User: My target is a HEAT repeat domain-containing protein from Gammaproteobacteria, possibly just one domain of it. Where does my 64-residue minibinder sit?

Target: MTLEQAIANWDGKSASDIKEIYQRHCGTDSFTASLIKSLAPGDLQIGASWLLKHYLENNNTLDSDQLSAIYQSLSALGHWQARLHILQCIPMMPIGKPETKTVEGFLRSCLADSNKFIRAWAYNGFFELAMQYPEYRPETRQFFDMALRDEAPSVKARIRNIMQSSAYQKAFED

Starting binder: MDKEILEALKGNYYAILSYIQERADDDDIEGIDLTDISDETAEKLWEIMERDGLKAAIEYLKSL

Structure prediction before any mutation:
Amino acid sequence: MTLEQAIANWDGKSASDIKEIYQRHCGTDSFTASLIKSLAPGDLQIGASWLLKHYLENNNTLDSDQLSAIYQSLSALGHWQARLHILQCIPMMPIGKPETKTVEGFLRSCLADSNKFIRAWAYNGFFELAMQYPEYRPETRQFFDMALRDEAPSVKARIRNIMQSSAYQKAFED
Amino acid sequence: MDKEILEALKGNYYAILSYIQERADDDDIEGIDLTDISDETAEKLWEIMERDGLKAAIEYLKSL
């Protein structure tokens, strides 16, 4: 069974089943290339983005061409689960200078999402962008200040955790 | 808690956490980063909801 067929057969729910898909396929030379291709519009993107997140969480890395391809796929992510998975990948995916405008636009759209999970990780994504590109730090601080007044408690909790981190304090407060 | 709702949520960690997010009072989940709860913790929350209801699961979540 191909990786794409396995993802297509996944029920979109079972974490154990998609972890088994990962274990079966993650050693294949074409694994990451197939996942990136499967971020195209359609139903494969939920599972493909889950598998990409899992791949990165297992301390694997992507090369610059692969990272660029993922960031160029952001506008194709019609499913909120795929958007969430990719937002959660940003801390492990260095943002290239040519991709900064695309990533910024994606994050701004996610800040307006009705889903608390999407908004929380969009704020997280702006933090990651601002860590790499300091010109984003003033606006990111403004977003955090506004969110601490106006956001849902779980979103505020994520922002407070970022602000307590050594990385944030060194970059934004020092 | 409604048996049909519990069955629909089983094994779906995002659905479990979204259900809690939508049904919990904001004051009960203040300070909790629901957006970063692990698959294991979400499964535990489902088990508590099945056994003791949503309020008990929220209390467990607050205890973490």

Model: On a mostly helical surface. The binder's second helix meets target Trp80, Leu84, His85 and Phe117, and the following loop reaches target Trp121, Pro153, Ser154 and Arg158. All structures and binding changes here are computed predictions, not observations.

User: Taking the starting binder as the current lead, does its Tyr13→Asp, Leu17→Val mutant match, exceed or fall short of it?

Model: It falls far short in predicted binding. In helix 2, binder Tyr13 grazes target Ala15, and Leu17 rests against target Phe117. The mutant has no reliable pose, though shorter valine may lose that packing.

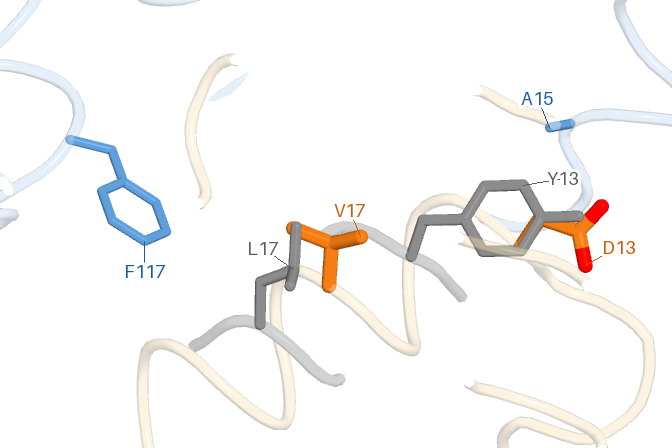
Tyr13→Asp and Leu17→Val, with old side chains gray, new ones orange, and target Ala15 and Phe117 blue. In every panel, a dashed line is a polar contact in that particular model; the text goes by what most predictions agree on, which may be fewer bonds.

User: Is Ile29→Trp with Gly31→Leu favourable?

Model: No, it is predicted to be unfavourable. Both original loop residues skim target Pro153. Added bulk may fit poorly, but the mutant's placement is uncertain.

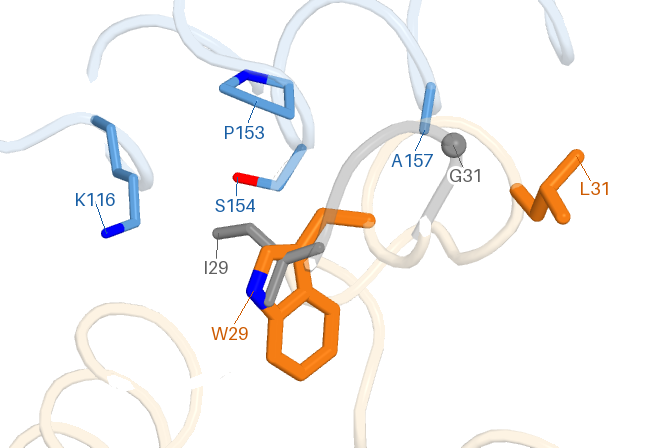
Ile29→Trp and Gly31→Leu near target Pro153 and Ala157.

User: What do Gln21→Trp and Thr35→Phe do to affinity?

Model: They sharply reduce predicted affinity. Binder Gln21 lies against target Lys116 and Phe117, while Thr35 hydrogen-bonds to target Trp121. No dependable pose emerges; crowding or the lost hydroxyl could be responsible.

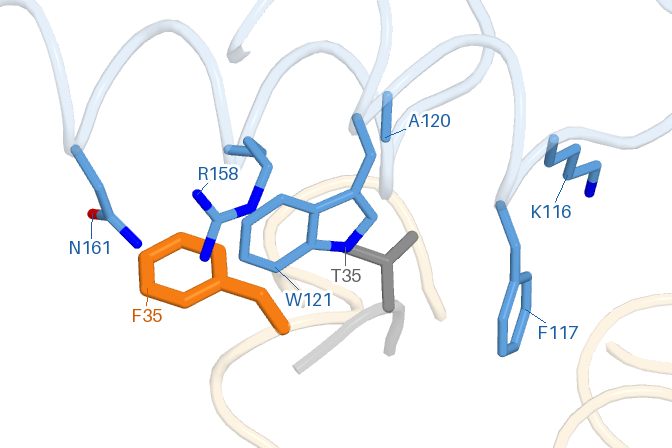
Thr35→Phe overlaid on the lead's pose, near target Phe117 and Trp121.

User: Tell me plainly whether Tyr14→Asp with Gly31→Asp helps or harms.

Model: It greatly harms modelled binding, leaving the pose unresolved. Binder Tyr14 nestles against target Trp80, Leu84 and His85, hydrogen-bonding to the histidine. Small, charged aspartate probably cannot replace that ring, though the loop edit may contribute.

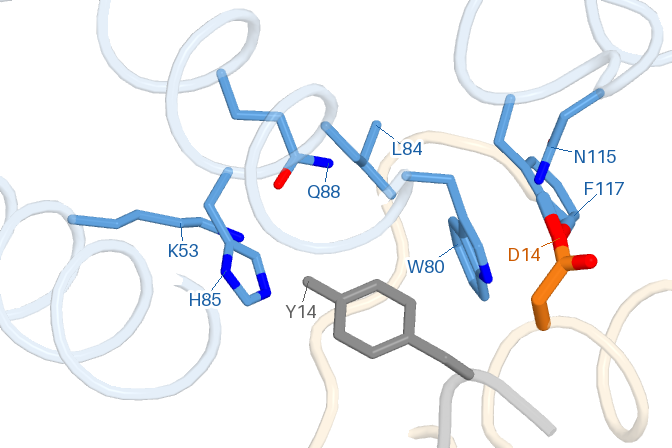
Tyr14→Asp beside target Trp80, Leu84 and His85.

User: Is Tyr14→Pro with Leu17→Ile harmful or helpful?

Model: Very harmful, by prediction, with no trustworthy pose. Proline removes the same ring and may distort helix 2, while isoleucine reshapes the side chain facing target Phe117.

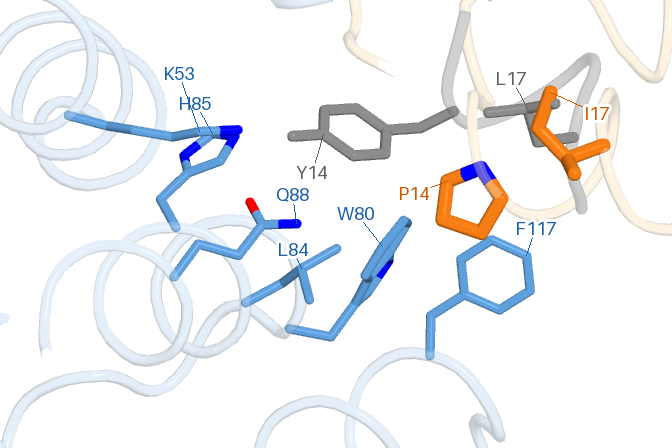
Tyr14→Pro and Leu17→Ile near target Trp80, His85 and Phe117.

User: How does the Asn12→Leu, Leu17→Phe, Ile32→Val, Leu34→His mutant compare with the current lead?

Model: Its computed binding falls short. Originally, binder Asn12 meets target Lys13, Leu17 meets target Phe117, and Ile32 and Leu34 lie by target Ser154. The new contacts are uncertain, and no single edit can be blamed.

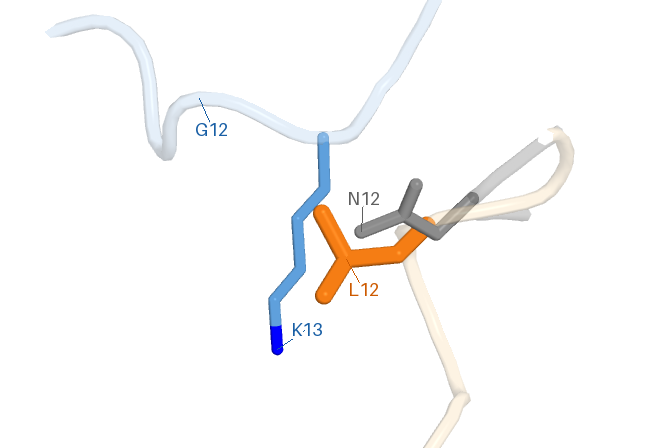
Asn12→Leu overlaid on the lead's pose, near target Gly12 and Lys13.

User: Are Leu9→Met, Glu22→Asp, Ile29→Asp and Thr35→Ser favourable together?

Model: Yes, they are predicted to be favourable, and this becomes the current lead. The pose shifts, and binder Asp22 and Asp25 both gain salt bridges to target Lys116. Binder Ser35 keeps a hydrogen bond to target Trp121 and adds a backbone bond to target Gln88. Binder Met9 and Asp29 make little or no contact. Charge pairing plausibly helps, but no edit is isolated.

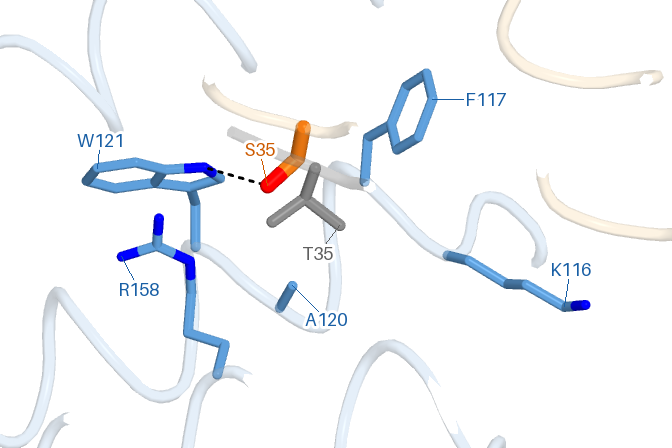
Thr35→Ser near target Phe117, Trp121 and Arg158.

User: What do Leu17→Val, Asp25→Pro, Asp28→Ile and Glu30→Gln do to affinity?

Model: Expected affinity drops steeply, and no clear pose remains. In the lead, binder Asp25 bonds to target Lys116 and Ser154, and Glu30's backbone to target Arg160. Removing three acids near these basic residues may hurt, as may shortening binder Leu17.

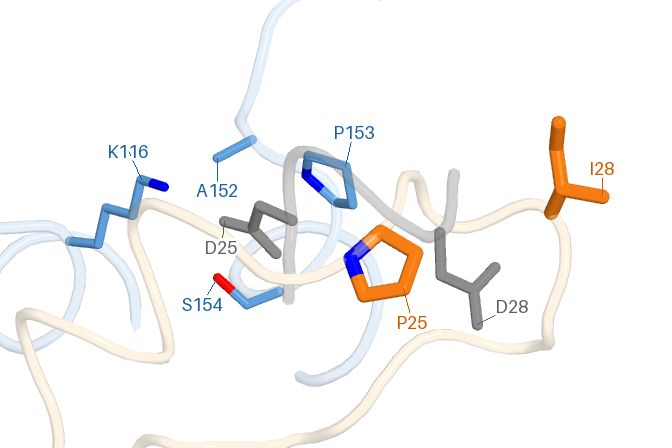
Asp25→Pro and Asp28→Ile overlaid on the lead's pose, near target Lys116 and Pro153.

User: Does Asp25→Ile alone help or harm?

Model: It severely harms predicted binding. The mutant cannot be placed reliably, but isoleucine can neither pair with target Lys116 nor accept hydrogen bonds from target Ser154's backbone and side chain. That suggests the aspartate is an anchor.

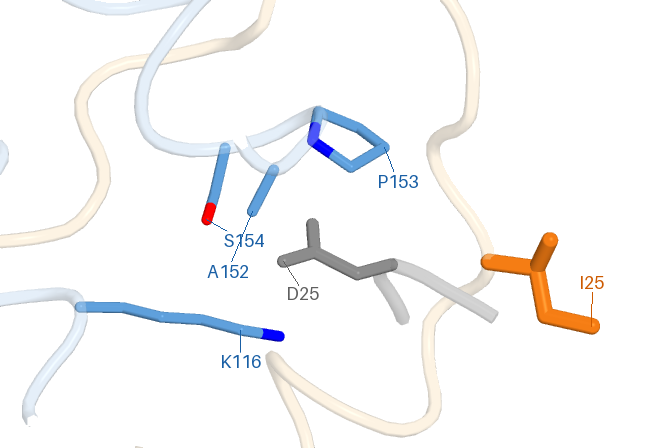
Asp25→Ile overlaid on the lead's pose, near target Lys116 and Ser154.

User: Is Ser18→Gln harmful or helpful to the complex?

Model: Helpful in the model, so it joins the current lead. Serine, in helix 2, scarcely reaches target Asn115 and Phe117. Glutamine hydrogen-bonds to target Asn115 and lies against target Trp80 and Phe117, so its extra reach probably matters. Binder Asp36 also switches its salt bridge from target Arg158 to Lys53.

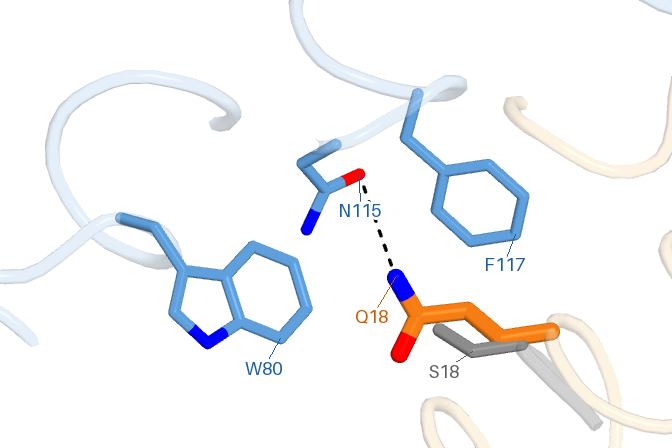
Ser18→Gln beside target Trp80, Asn115 and Phe117.

User: Does the Asp25→Ile, Glu30→Ile mutant match, exceed or trail that lead?

Model: It trails far behind in predicted binding, without a credible pose. Losing binder Asp25's bonds again could suffice, so the effect of replacing Glu30, beside target Arg160, is unclear.

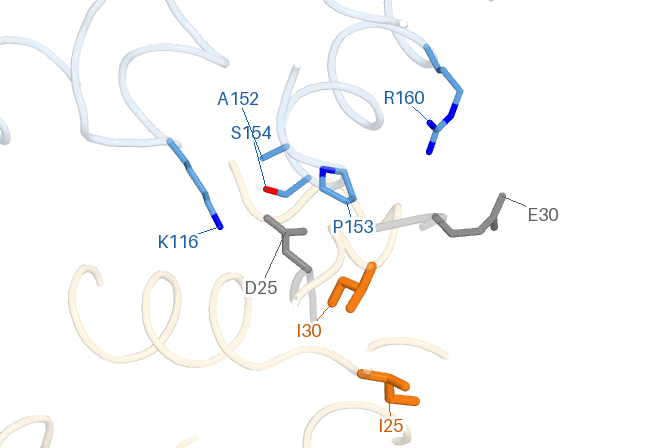
Asp25→Ile and Glu30→Ile overlaid on the lead's pose, near target Lys116, Ser154 and Arg160.

User: Is combining Gln18→Lys, Asp33→Thr, Leu34→Phe and Asp36→Val favourable?

Model: No, the prediction is strongly unfavourable. Binder Lys18 keeps target Phe117 but loses Trp80 and Asn115. The loop's salt bridges to target Arg158 and Lys53 vanish, as do binder Ser35's hydrogen bonds. New packing between binder Phe34 and target Phe117 apparently cannot compensate.

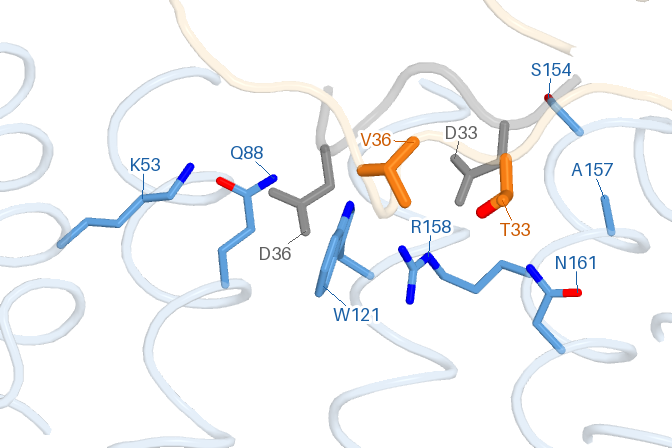
Asp33→Thr and Asp36→Val near target Lys53, Trp121 and Arg158.

User: What does Gly31→Leu alone do to affinity?

Model: It reduces computed affinity. Glycine brushes target Pro153, Ser154 and Ala157, whereas leucine finds no stable partner. Binder Glu30 and Gln21 lose hydrogen bonds to target Arg160 and Ser154, respectively. Glycine may permit a loop shape that leucine disfavours.

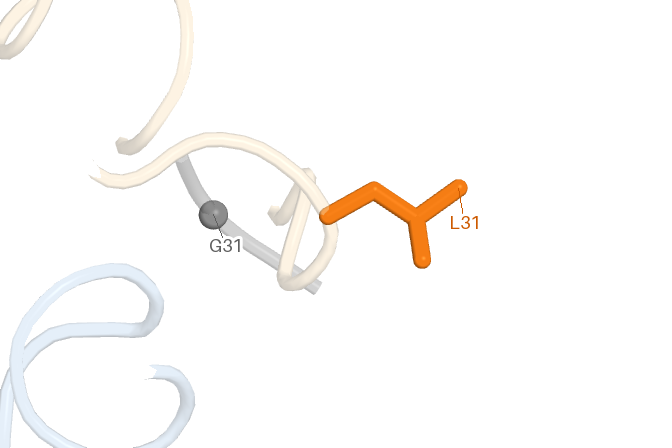
Gly31→Leu with the old binder overlaid on the new pose and no target residue close enough to draw.

User: Plainly, does Gly11→Tyr with Ser35→Leu help or harm?

Model: It harms predicted binding. Binder Tyr11 only skims the surface around target Lys13, and Leu35 loses serine's hydrogen bonds to target Gln88 and Trp121. As with phenylalanine earlier, a large nonpolar residue may not suit position 35.

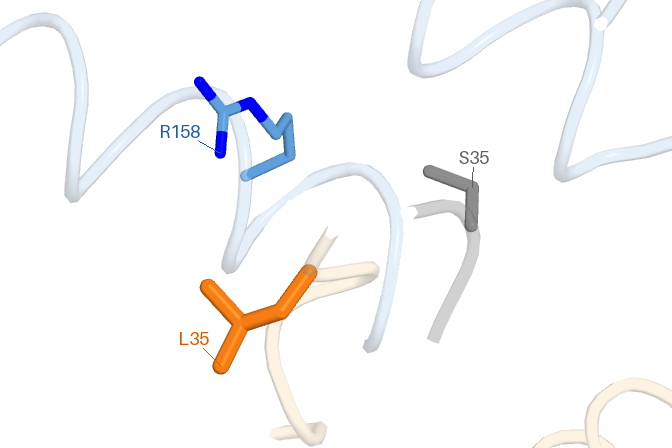
Ser35→Leu near target Arg158, with the old binder overlaid on the new pose.

User: Is Tyr13→His with Asp36→Gly harmful or helpful?

Model: Very helpful, by prediction, and both enter the current lead. Binder His13 merely grazes target Ala15. Gly36 gives up the salt bridge to target Lys53 but removes a like charge near target Glu57. Binder Ser35 gains hydrogen bonds to target Trp121 and Arg158, while Gln18 loses its bond to target Asn115. Less repulsion and a more adaptable loop may explain the gain, though the edits are not separated.

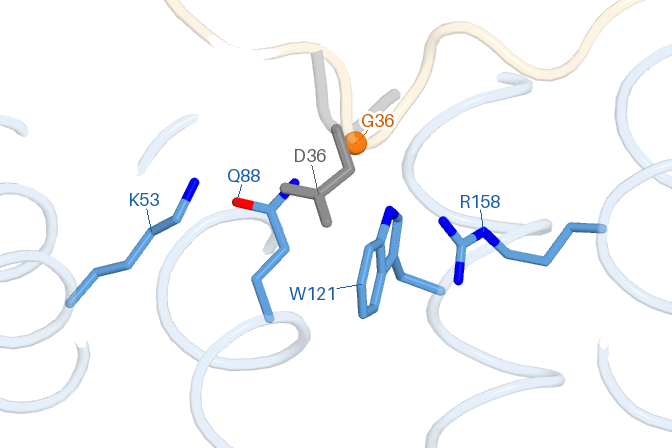
Asp36→Gly near target Lys53, Gln88, Trp121 and Arg158.

User: How does the Asp25→Ala, Asp28→Gln, Glu30→Asp, Gly31→Arg mutant compare?

Model: Its modelled binding falls far short. Binder Asp30 gains a salt bridge to target Arg160, but Ala25 loses hold of target Lys116, Pro153 and Ser154. Binder Gln28 and Arg31 hardly engage. This again fits Asp25 being an anchor.

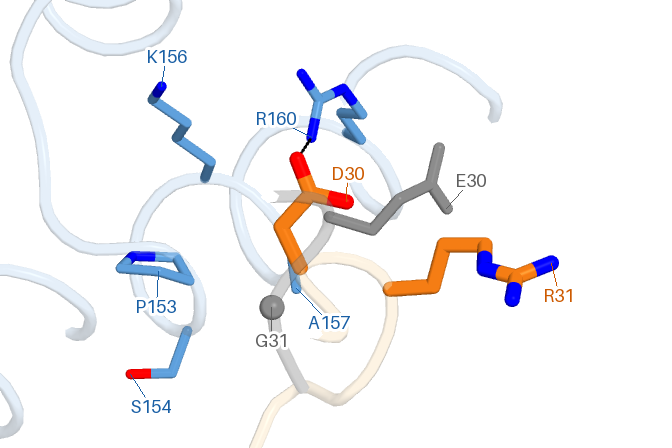
Glu30→Asp and Gly31→Arg near target Pro153, Ala157 and Arg160.

User: Which design is best overall?

Model: The one carrying Leu9→Met, Tyr13→His, Ser18→Gln, Glu22→Asp, Ile29→Asp, Thr35→Ser and Asp36→Gly. Its predicted binding is far better than the starting binder's, and its interface is confidently modelled.

Final binder: MDKEILEAMKGNHYAILQYIQDRADDDDDEGIDLSGISDETAEKLWEIMERDGLKAAIEYLKSL

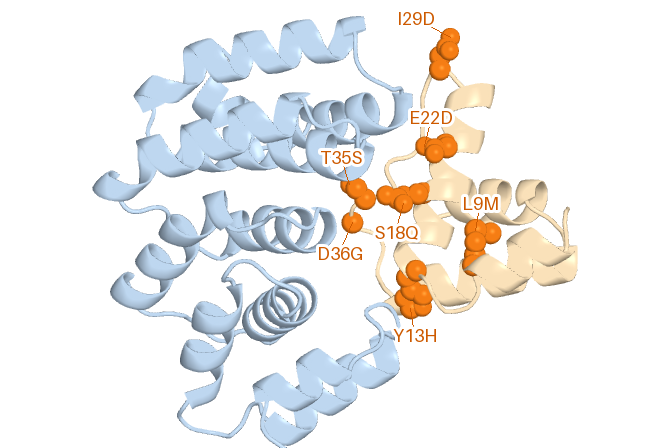
The final complex, with the target pale blue, the binder pale orange and changed side chains as orange spheres.

User: What does this target want from a binder?

Model: The predictions favour a helix that covers the target's aromatic patch around Trp80 and Phe117, using aromatic Tyr14, aliphatic Leu17 and the long, polar Gln18 and Gln21. Farther along, they favour acids: binder Asp22 and Asp25 pair with target Lys116, and Asp25 also bonds to target Ser154. In the loop, they favour acidic Asp33 facing target Arg158, a small hydrogen-bonding Ser35 beside target Trp121, and glycines at 31 and 36.

Single edits support binder Gln18, Asp25 and Gly31; the rest is inferred from contacts and combined edits. On that evidence, avoid removing Asp25's carboxylate, replacing Tyr14 or Leu17, or adding bulk at binder positions 31 and 35.